The target was a DUF4397 domain-containing protein from Clostridium.

Target sequence: MLLFRNSLPDLMSNIRFIHAIPSAPNVDIYANGSLLYSNLAFGQVTEYMYLAPGKYNIQLYKTSTYDDPIISMSIELLPNNMITINITYQNKEIKFFTVNDTITSSNPLLSFVRFINLSPNSPLLSLMLPEGTVLFSESAYLETNEYYPISPGIYNFIVSSSDNSFSKFISNIDLQKGVFITIYIVGLMNDSPQVGYILIKDGVDKKMAIKK

Starting minibinder sequence: DDDDAFDEKEIKRLERMELQQEAYRILREIKKSLANDPEAAEKALDLFEKVVRQIRNIDDFNPSIVPELLKFLEESKSEKLRKRFKRVLKKIL

Computed backbone of the complex, before any changes:
């Protein structure tokens, strides 16, 4: 299987990885025995990588090793699919938490925000606007959320915990028409590495790729 | 040579964090069930008690969830549920 950029866009699957395990070592990612990405650290996000659709054995190794994989998991990649694979700790082991970034329908006049709690020791977390509008209420660790449609504009967000022990301000986010973003909360409450956020655009802008 | 992703100390830390997350999920389920399905709330409270006991066995942990349990105690109309909430609070405190 070959990884191509911009040569086979309609046949490819698009995947990216987030290293969301606090205090875990950096990892190397292999797909069917071939190196896919090297030296991914906690809190880092890869670019979308293009793979042919099909079944893959995805293996993670501690960076610069190839002894025993930290995880070995079969996944199936679908054509024209876009996913984010979060490297997480759950059920007493390291697992992939997959989030679907594939955009099948949208309103081009709106922007879209998604909120995902990847902090393994956090209480339930809410995402809200400073004036009190709640976009996502009491999101649990590894809970999948749908996109919230919102008018384009410049926003400030507040992340707050259900027990009122935590509040974090995210400022000056410019949401343009047709943009999809996800805010991931990562890190540890009252511990190191400290809780923080990853704000990232989702999906490939297919209008730009098909532009006539 | 350190080939493991985590040492034993970090594994226990992550296990505690996973149990805390499970406890918060169960509390949300209790909150959703409290008014309309007291049988589901009681089953969820049984699971909650088991999870909290495991957390305390790992370390001396006083979970930040106590205020939430106090709200559930005050809001519950079932005497059976109130008795169960009081028992769980006693074990946590």
């Amino acid at each position: 299987m070959l990884l191509f950029r911009n040569s086979l866009p309609d046949l490819m699957s698009n995947i990216r990885f987030i290293h969301a395990i606090p205090s875990a070592p950096n990892v190397d990612i292999y797909a069917n025995g071939s190196l896919l990405y090297s030296n991914l650290a906690f809190g880092q996000v890869t670019e979308y990588m293009y793979l042919a659709p099909g079944k893959y054995n995805i293996q993670l190794y501690k960076t610069s090793t190839y002894d025993d994989p930290i995880i070995s998991m079969s996944i199936e990649l679908l054509p024209n699919n876009m996913i984010t694979i979060n490297i997480t700790y759950q059920n007493k082991e390291i697992k992939f938490f997959t989030v679907n970034d594939t955009i099948t329908s949208s309103n081009p006049l709106l922007s879209f925000v998604r909120f995902i709690n990847l902090s393994p020791n956090s209480p339930l977390l809410s995402l809200m606007l400073p004036e009190g509008t709640v976009l996502f209420s009491e999101s649990a660790y590894l809970e999948t959320n749908e996109y919230y449609p919102i008018s384009p504009g410049i926003y400030n967000f507040i992340v707050s915990s259900s027990d009122n022990s935590f509040s974090k301000f995210i400022s000056n986010i410019d949401l343009q028409k047709g943009v999809f973003i996800t805010i991931y909360i990562v890190g540890l409450m009252n511990d190191s590495p400290q809780v923080g956020y990853i704000l990232i655009k989702d999906g490939v802008d297919k209008k730009m790729a098909i532009k006539k | 040579d350190d080939d493991d992703a985590f040492d034993e100390k970090e594994i226990k830390r992550l296990e505690r964090m996973e149990l805390q997350q499970e406890a918060y999920r169960i509390l949300r389920e209790i909150k959703k069930s409290l008014a309309n399905d007291p049988e589901a709330a009681e089953k969820a409270l049984d699971l909650f008690e088991k999870v909290v006991r495991q957390i305390r066995n790992i370390d001396d942990f006083n979970p930040s969830i106590v205020p939430e349990l106090l709200k559930f105690l005050e809001e519950s109309k079932s005497e059976k549920l109130r008795k169960r909430f009081k028992r769980v609070l006693k074990k946590i405190l």

All structures and effects on binding described here were computed by predicting and assessing each interface, and none was measured.

## Step 1: positions 2 and 14

Asp2Gln + Leu14Phe raised the binder's predicted affinity, and this variant became the incumbent, the design on which further replacements were made. In the first helix, Leu14 had rested against target Tyr89, whereas phenylalanine also reached Ile21, Pro22 and Pro120. Loop residue 2 only grazed target Lys62 before and after. Better filling of a hydrophobic patch was therefore the likelier cause, although the replacements were not tested separately.

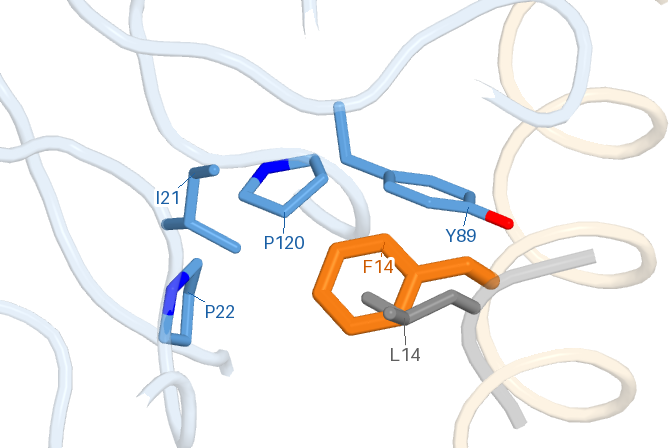
Leu14Phe, with the old side chain in gray, the new one in orange, and target Ile21, Pro22, Tyr89 and Pro120 in blue. The close-ups each come from a single predicted structure, whose polar contacts are dashed; some don't hold up in repeat predictions, and the text doesn't count them.

## Step 2: positions 5 and 17

Ala5Tyr + Met17Tyr came out ahead in the prediction and was kept. In the binder's N-terminal loop, Ala5 had touched only target Ile70. Tyrosine added packing against Ala24, Pro25, Val27, Lys62 and Ile94, with hydrogen bonds to His19 and the Pro25 backbone. Binder Tyr17 retained methionine's partners, target Pro120, Asn121 and Leu188, while binder Arg25 gained a salt bridge to target Glu143. The broader contact suggested, without proving, that Tyr5 contributed more.

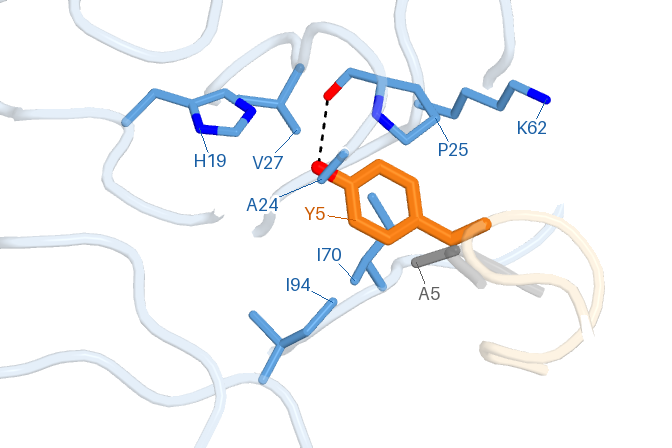
Ala5Tyr among target His19, Ala24, Pro25, Val27, Lys62, Ile70 and Ile94.

## Step 3: positions 17 and 25

Tyr17Leu + Arg25Glu ranked far lower than the incumbent and was discarded. The complex could not be modelled reliably, leaving only the old contacts to interpret. Binder Arg25 had bonded to the target's Tyr141 backbone and Glu143, so a negative charge there may have turned attraction into repulsion. Losing the ring at position 17 may also have mattered.

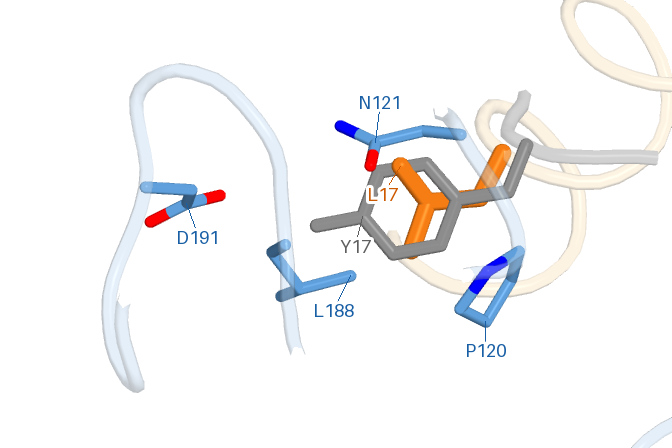
Tyr17Leu beside target Pro120, Asn121, Leu188 and Asp191.

## Step 4: positions 1, 17 and 28

With Asp1Ser + Tyr17Pro + Arg28His, predicted affinity fell sharply, and the incumbent stood. No dependable binding arrangement emerged. Proline lacks a backbone NH and may have distorted the first helix, while the shorter, mostly neutral histidine was unlikely to reproduce arginine's bonds to target Glu143 and the Glu138 backbone. Binder Asp1 had made no lasting contact.

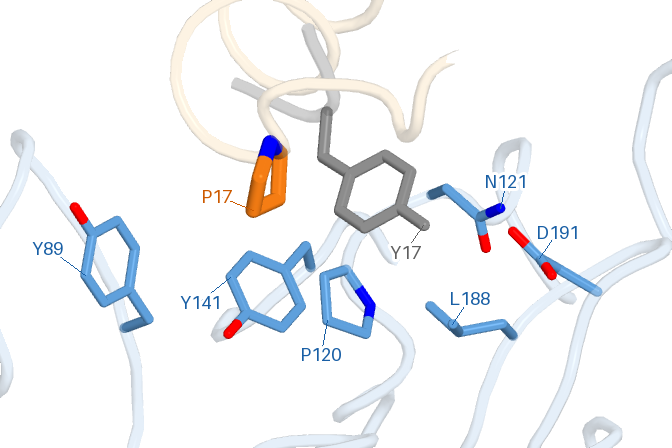
Tyr17Pro, overlaid on the earlier design's pose, near target Pro120, Asn121, Tyr141 and Leu188.

## Step 5: positions 14, 21 and 64

Phe14Glu + Gln21His + Ser64Val was expected to be a much weaker binder and was dropped. Its placement on the target was uncertain. Glutamate would have brought a charge into the hydrophobic patch, and histidine may have lost Gln21's hydrogen bond to the target's Pro120 backbone. Neither effect could be separated from that of replacing Ser64, which had lain against target Asp163.

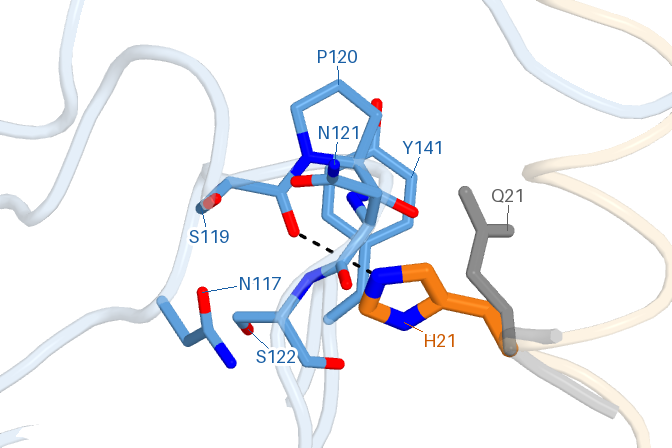
Gln21His with target Ser119, Pro120, Asn121, Ser122 and Tyr141.

## Step 6: positions 1 and 17

Asp1Asn + Tyr17His left predicted affinity essentially unchanged and was not adopted. Histidine preserved the packing against target Pro120, Asn121 and Leu188, suggesting that a smaller ring could serve. Binder Asn1 brushed target Asp68, Pro69 and Ile70. Elsewhere, gains and losses may have offset each other: binder Arg13 acquired a hydrogen bond to target Ser23, for example, while binder Tyr5 lost its bond to target His19.

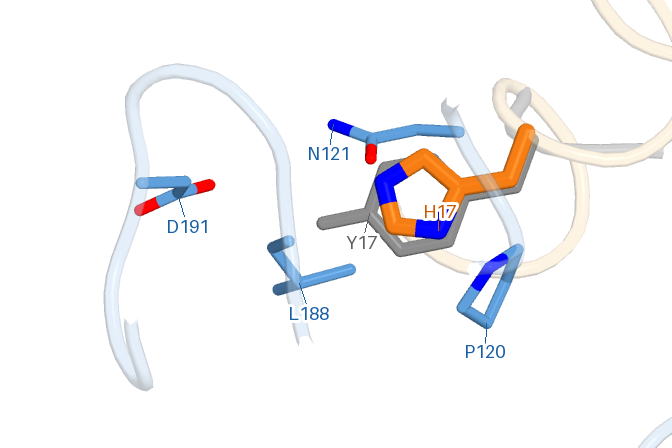
Tyr17His beside target Pro120, Asn121, Leu188 and Asp191.

## Step 7: positions 14 and 64

Phe14Val + Ser64Asn came out behind in the prediction and was rejected. Valine reached only target Tyr89, giving up Ile21, Pro22 and Pro120. From the binder's third helix, Asn64 formed hydrogen bonds to target Asp163 and Ser165, but these apparently did not compensate for the lost packing and a broken salt bridge between binder Arg25 and target Glu143.

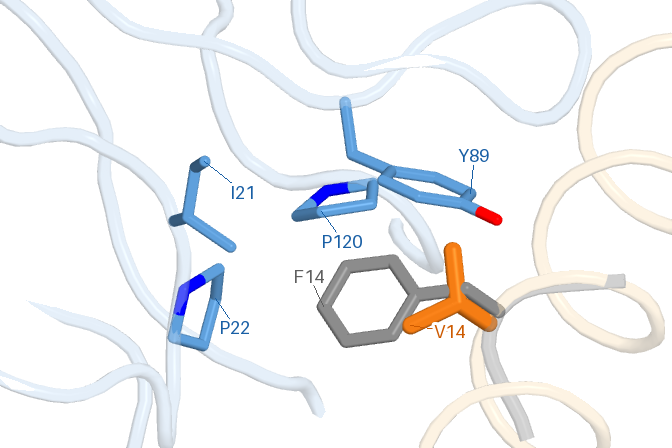
Phe14Val with target Ile21, Pro22, Tyr89 and Pro120.

## Step 8: positions 3 and 63

Asp3Glu + Pro63Gln ranked higher and became the incumbent. The contacts did not explain why, since neither position engaged the target consistently before or after. Indeed, binder Arg25 lost its salt bridge to target Glu143, and binder Glu68 approached the similarly charged target Glu138. An indirect effect of removing proline from the third helix was possible.

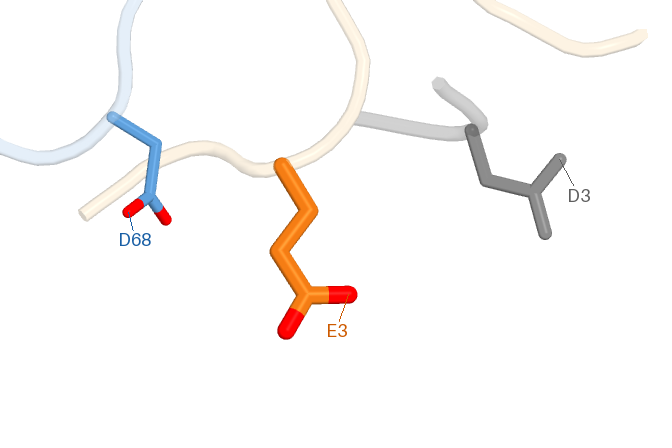
Asp3Glu near target Asp68, with the old binder overlaid on the new pose.

## Step 9: positions 14 and 21

Predicted affinity was lower for Phe14Tyr + Gln21Leu, so neither replacement was kept. Binder Tyr14 retained most of the ring's packing and hydrogen-bonded to the target's Pro22 backbone. Leucine fitted against target Pro120, Asn121 and Tyr141 but could not supply glutamine's hydrogen bonds to the Pro120 and Ser122 backbone. Leaving those polar groups without a partner plausibly explained the decline.

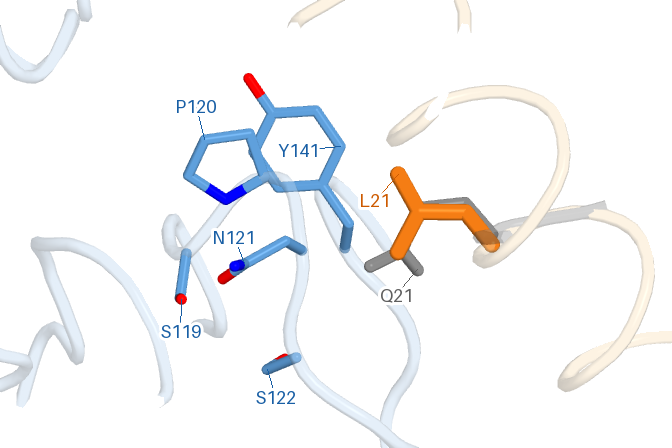
Gln21Leu among target Ser119, Pro120, Asn121, Ser122 and Tyr141.

## Step 10: positions 6 and 28

Phe6Tyr + Arg28Gly came out far behind in the prediction and was set aside. Binder Tyr6 still met target Ile21, Ala24 and Tyr89, adding a hydrogen bond to the Pro22 backbone. Glycine lost arginine's bonds to target Glu138 and Glu143 and scarcely reached Leu124, while the binder's neighbouring Tyr24 and Arg25 also lost contacts. Arg28Gly thus seemed the more damaging replacement, perhaps also by loosening the helix.

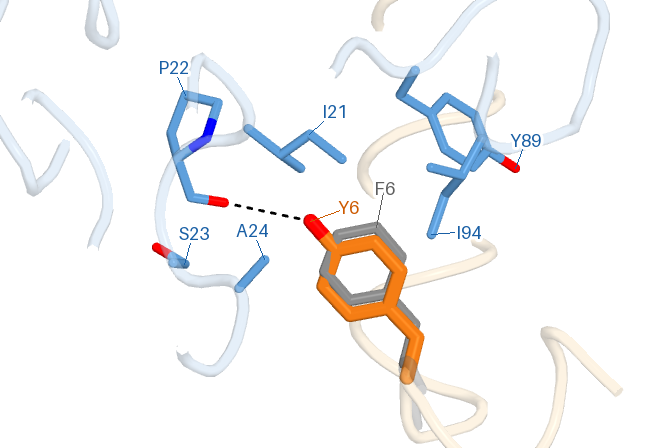
Phe6Tyr with target Ile21, Pro22, Ser23, Ala24, Tyr89 and Ile94.

## Step 11: positions 10 and 17

Glu10Gln + Tyr17Gly ranked lower, leaving the incumbent in place. Binder Gln10 hydrogen-bonded to the backbone of target Ser23, a residue that glutamate had only skimmed. Glycine, however, kept just faint contact with target Pro120 and Asn121, and binder Gln21 lost its bond to the target's Pro120 backbone. The missing side chain probably outweighed the new bond.

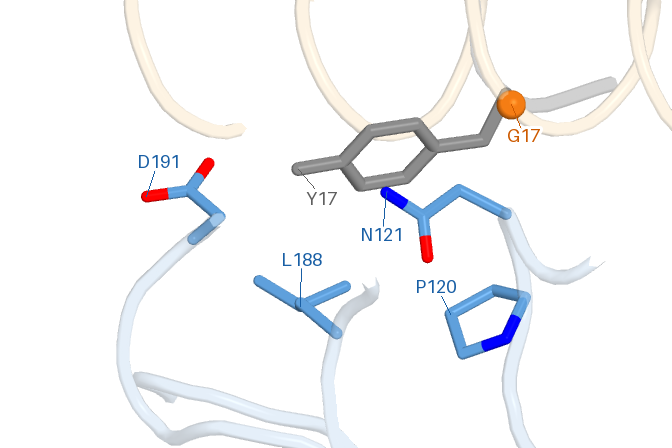
Tyr17Gly beside target Pro120, Asn121, Leu188 and Asp191.

## Step 12: positions 3 and 10

Glu3Ser + Glu10Gln ranked about level with the incumbent and was not retained. Binder residue 3 still lacked a stable partner, and Gln10 again bonded to the target's Ser23 backbone, without evident benefit. This tolerance of Gln10 pointed to Tyr17Gly as the liability in the preceding step.

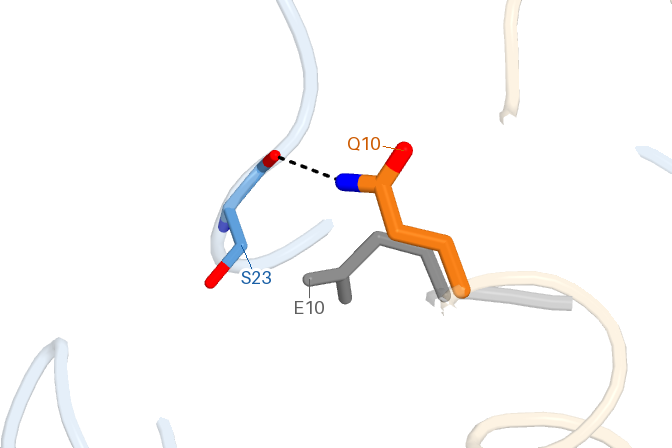
Glu10Gln next to target Ser23.

## Step 13: positions 17 and 25

For Tyr17Leu + Arg25Phe, predicted affinity fell steeply, and the pair was discarded. Leucine held target Asn121 but lost Pro120 and Leu188. Phenylalanine gave up arginine's hydrogen bond to the target's Tyr141 backbone and hardly met Ala140. Both replacements thinned the contacts of the first helix, so either could have contributed.

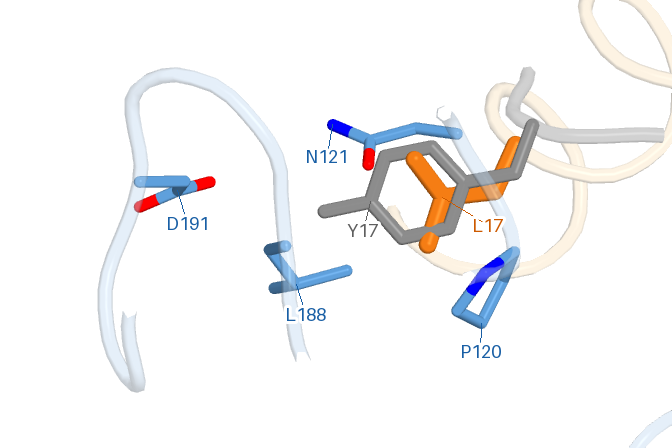
Tyr17Leu with target Pro120, Asn121, Leu188 and Asp191.

## Step 14: positions 6 and 17

Phe6Pro + Tyr17Thr was expected to be a far weaker binder and was rejected. The prediction did not settle on a trustworthy complex. Removing the rings that had covered target Ile21, Ala24 and Tyr89 at one site and Pro120, Asn121 and Leu188 at the other presumably cost too much packing.

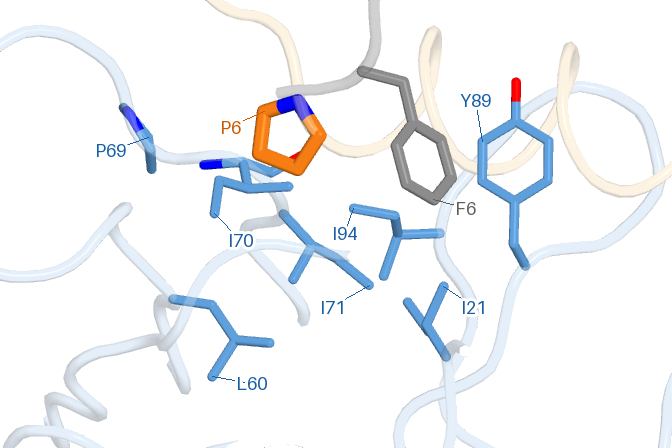
Phe6Pro, overlaid on the earlier design's pose, near target Ile21, Ile70, Tyr89 and Ile94.

## Step 15: positions 10 and 17

Glu10Pro + Tyr17Leu ranked far lower, and the incumbent remained. The new contacts could not be reliably assigned. Binder Glu10 had made only marginal contact with target Ser23, so any harm from proline probably came through the helix backbone, possibly compounded by poorer packing from leucine.

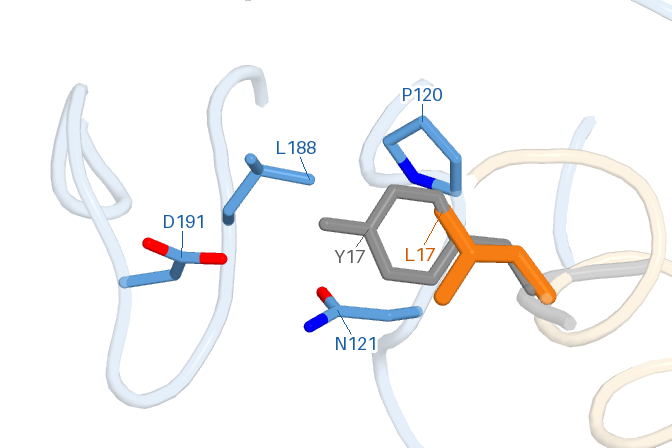
Tyr17Leu near target Pro120, Asn121, Leu188 and Asp191.

## Step 16: positions 10, 11 and 15

With Glu10Gln + Ile11Arg + Glu15Asn, predicted affinity rose, and all three were carried forward. Binder Ile11 had only grazed target Tyr89, whereas arginine hydrogen-bonded to the Lys92 backbone. Asparagine gave up glutamate's salt bridge to target Lys92 but stayed against it and hydrogen-bonded to Tyr89. Binder Gln10 remained peripheral, and Arg25 regained its salt bridge to target Glu143. The new polar contacts plausibly helped, though no replacement was isolated.

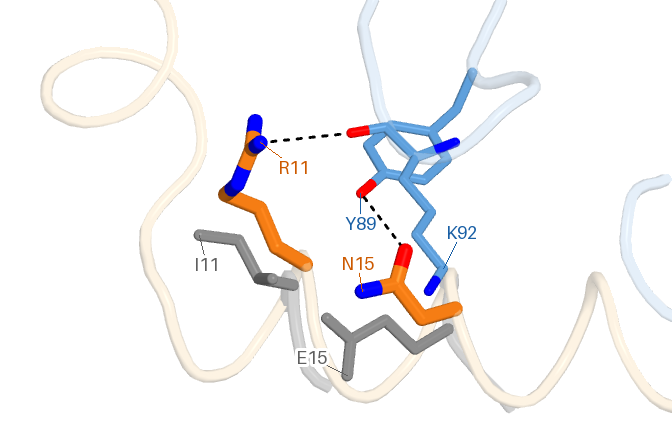
Glu15Asn and Ile11Arg with target Tyr89 and Lys92.

## Step 17: positions 1 and 88

Asp1Gly + Val88Leu made no appreciable difference to predicted affinity and was not adopted. The binder's first residue remained loosely beside target Asp68 and Pro69, now also brushing Ile70. Position 88, in the fourth helix, had no persistent target contact with either side chain.

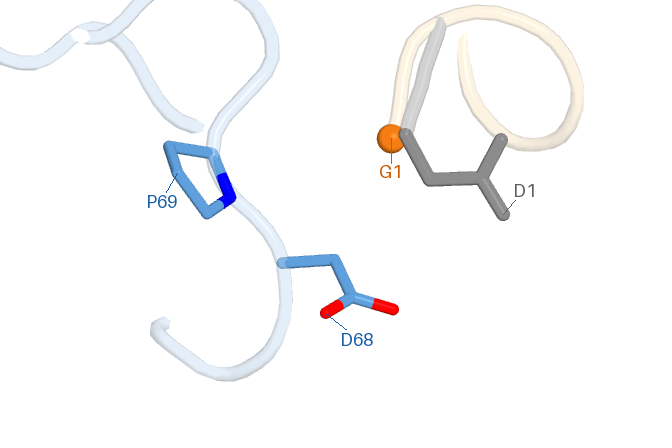
Asp1Gly near target Asp68 and Pro69.

## What the predictions favored

The best design was the incumbent from step 16, which ranked far higher than the start and had a confidently predicted interface. It carried Asp2Gln + Asp3Glu + Ala5Tyr + Glu10Gln + Ile11Arg + Leu14Phe + Glu15Asn + Met17Tyr + Pro63Gln.

Final sequence: DQEDYFDEKQRKRFNRYELQQEAYRILREIKKSLANDPEAAEKALDLFEKVVRQIRNIDDFNQSIVPELLKFLEESKSEKLRKRFKRVLKKIL

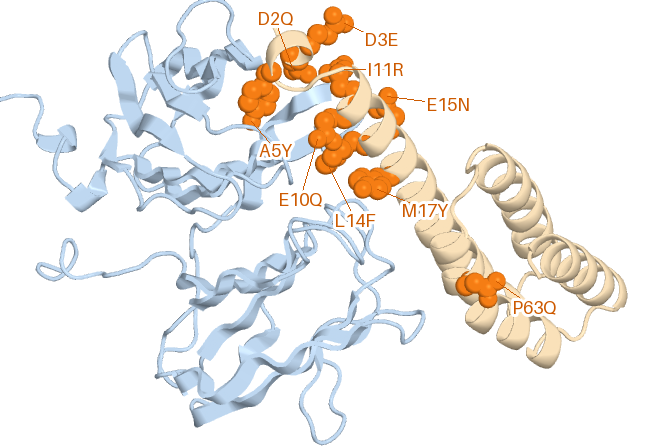
The final complex, with the target in pale blue, the binder in pale orange and side chains that differ from the start as orange spheres.

The binder's N-terminal loop and first helix carried most of the interface. Because replacements always came in groups, the preferences of single positions remained inferences. The predictions favored aromatic side chains over the target's nonpolar surfaces: binder Tyr5 against target Pro25, Val27, Ile70 and Ile94, and binder Phe6 and Phe14 around target Ile21 and Tyr89. Position 17 appeared to need a side chain spanning target Pro120, Asn121 and Leu188, as tyrosine, histidine and the original methionine did.

Exposed target backbone was matched by polar binder residues, with Arg11 and Glu18 bonding near target Lys92, and Gln21 at target Pro120. Binder Asn15 added a hydrogen bond to target Tyr89. Farther along the helix, Tyr24 covered target Pro123 and Leu124, while the binder's positive Arg25, Arg28 and Lys31 complemented target Glu138 and Glu143.

The predictions disfavored variants that put a small or charged residue at position 14, placed leucine, threonine or glycine at 17, replaced Gln21, Arg25 or Arg28, or introduced proline at position 6 or within the first helix.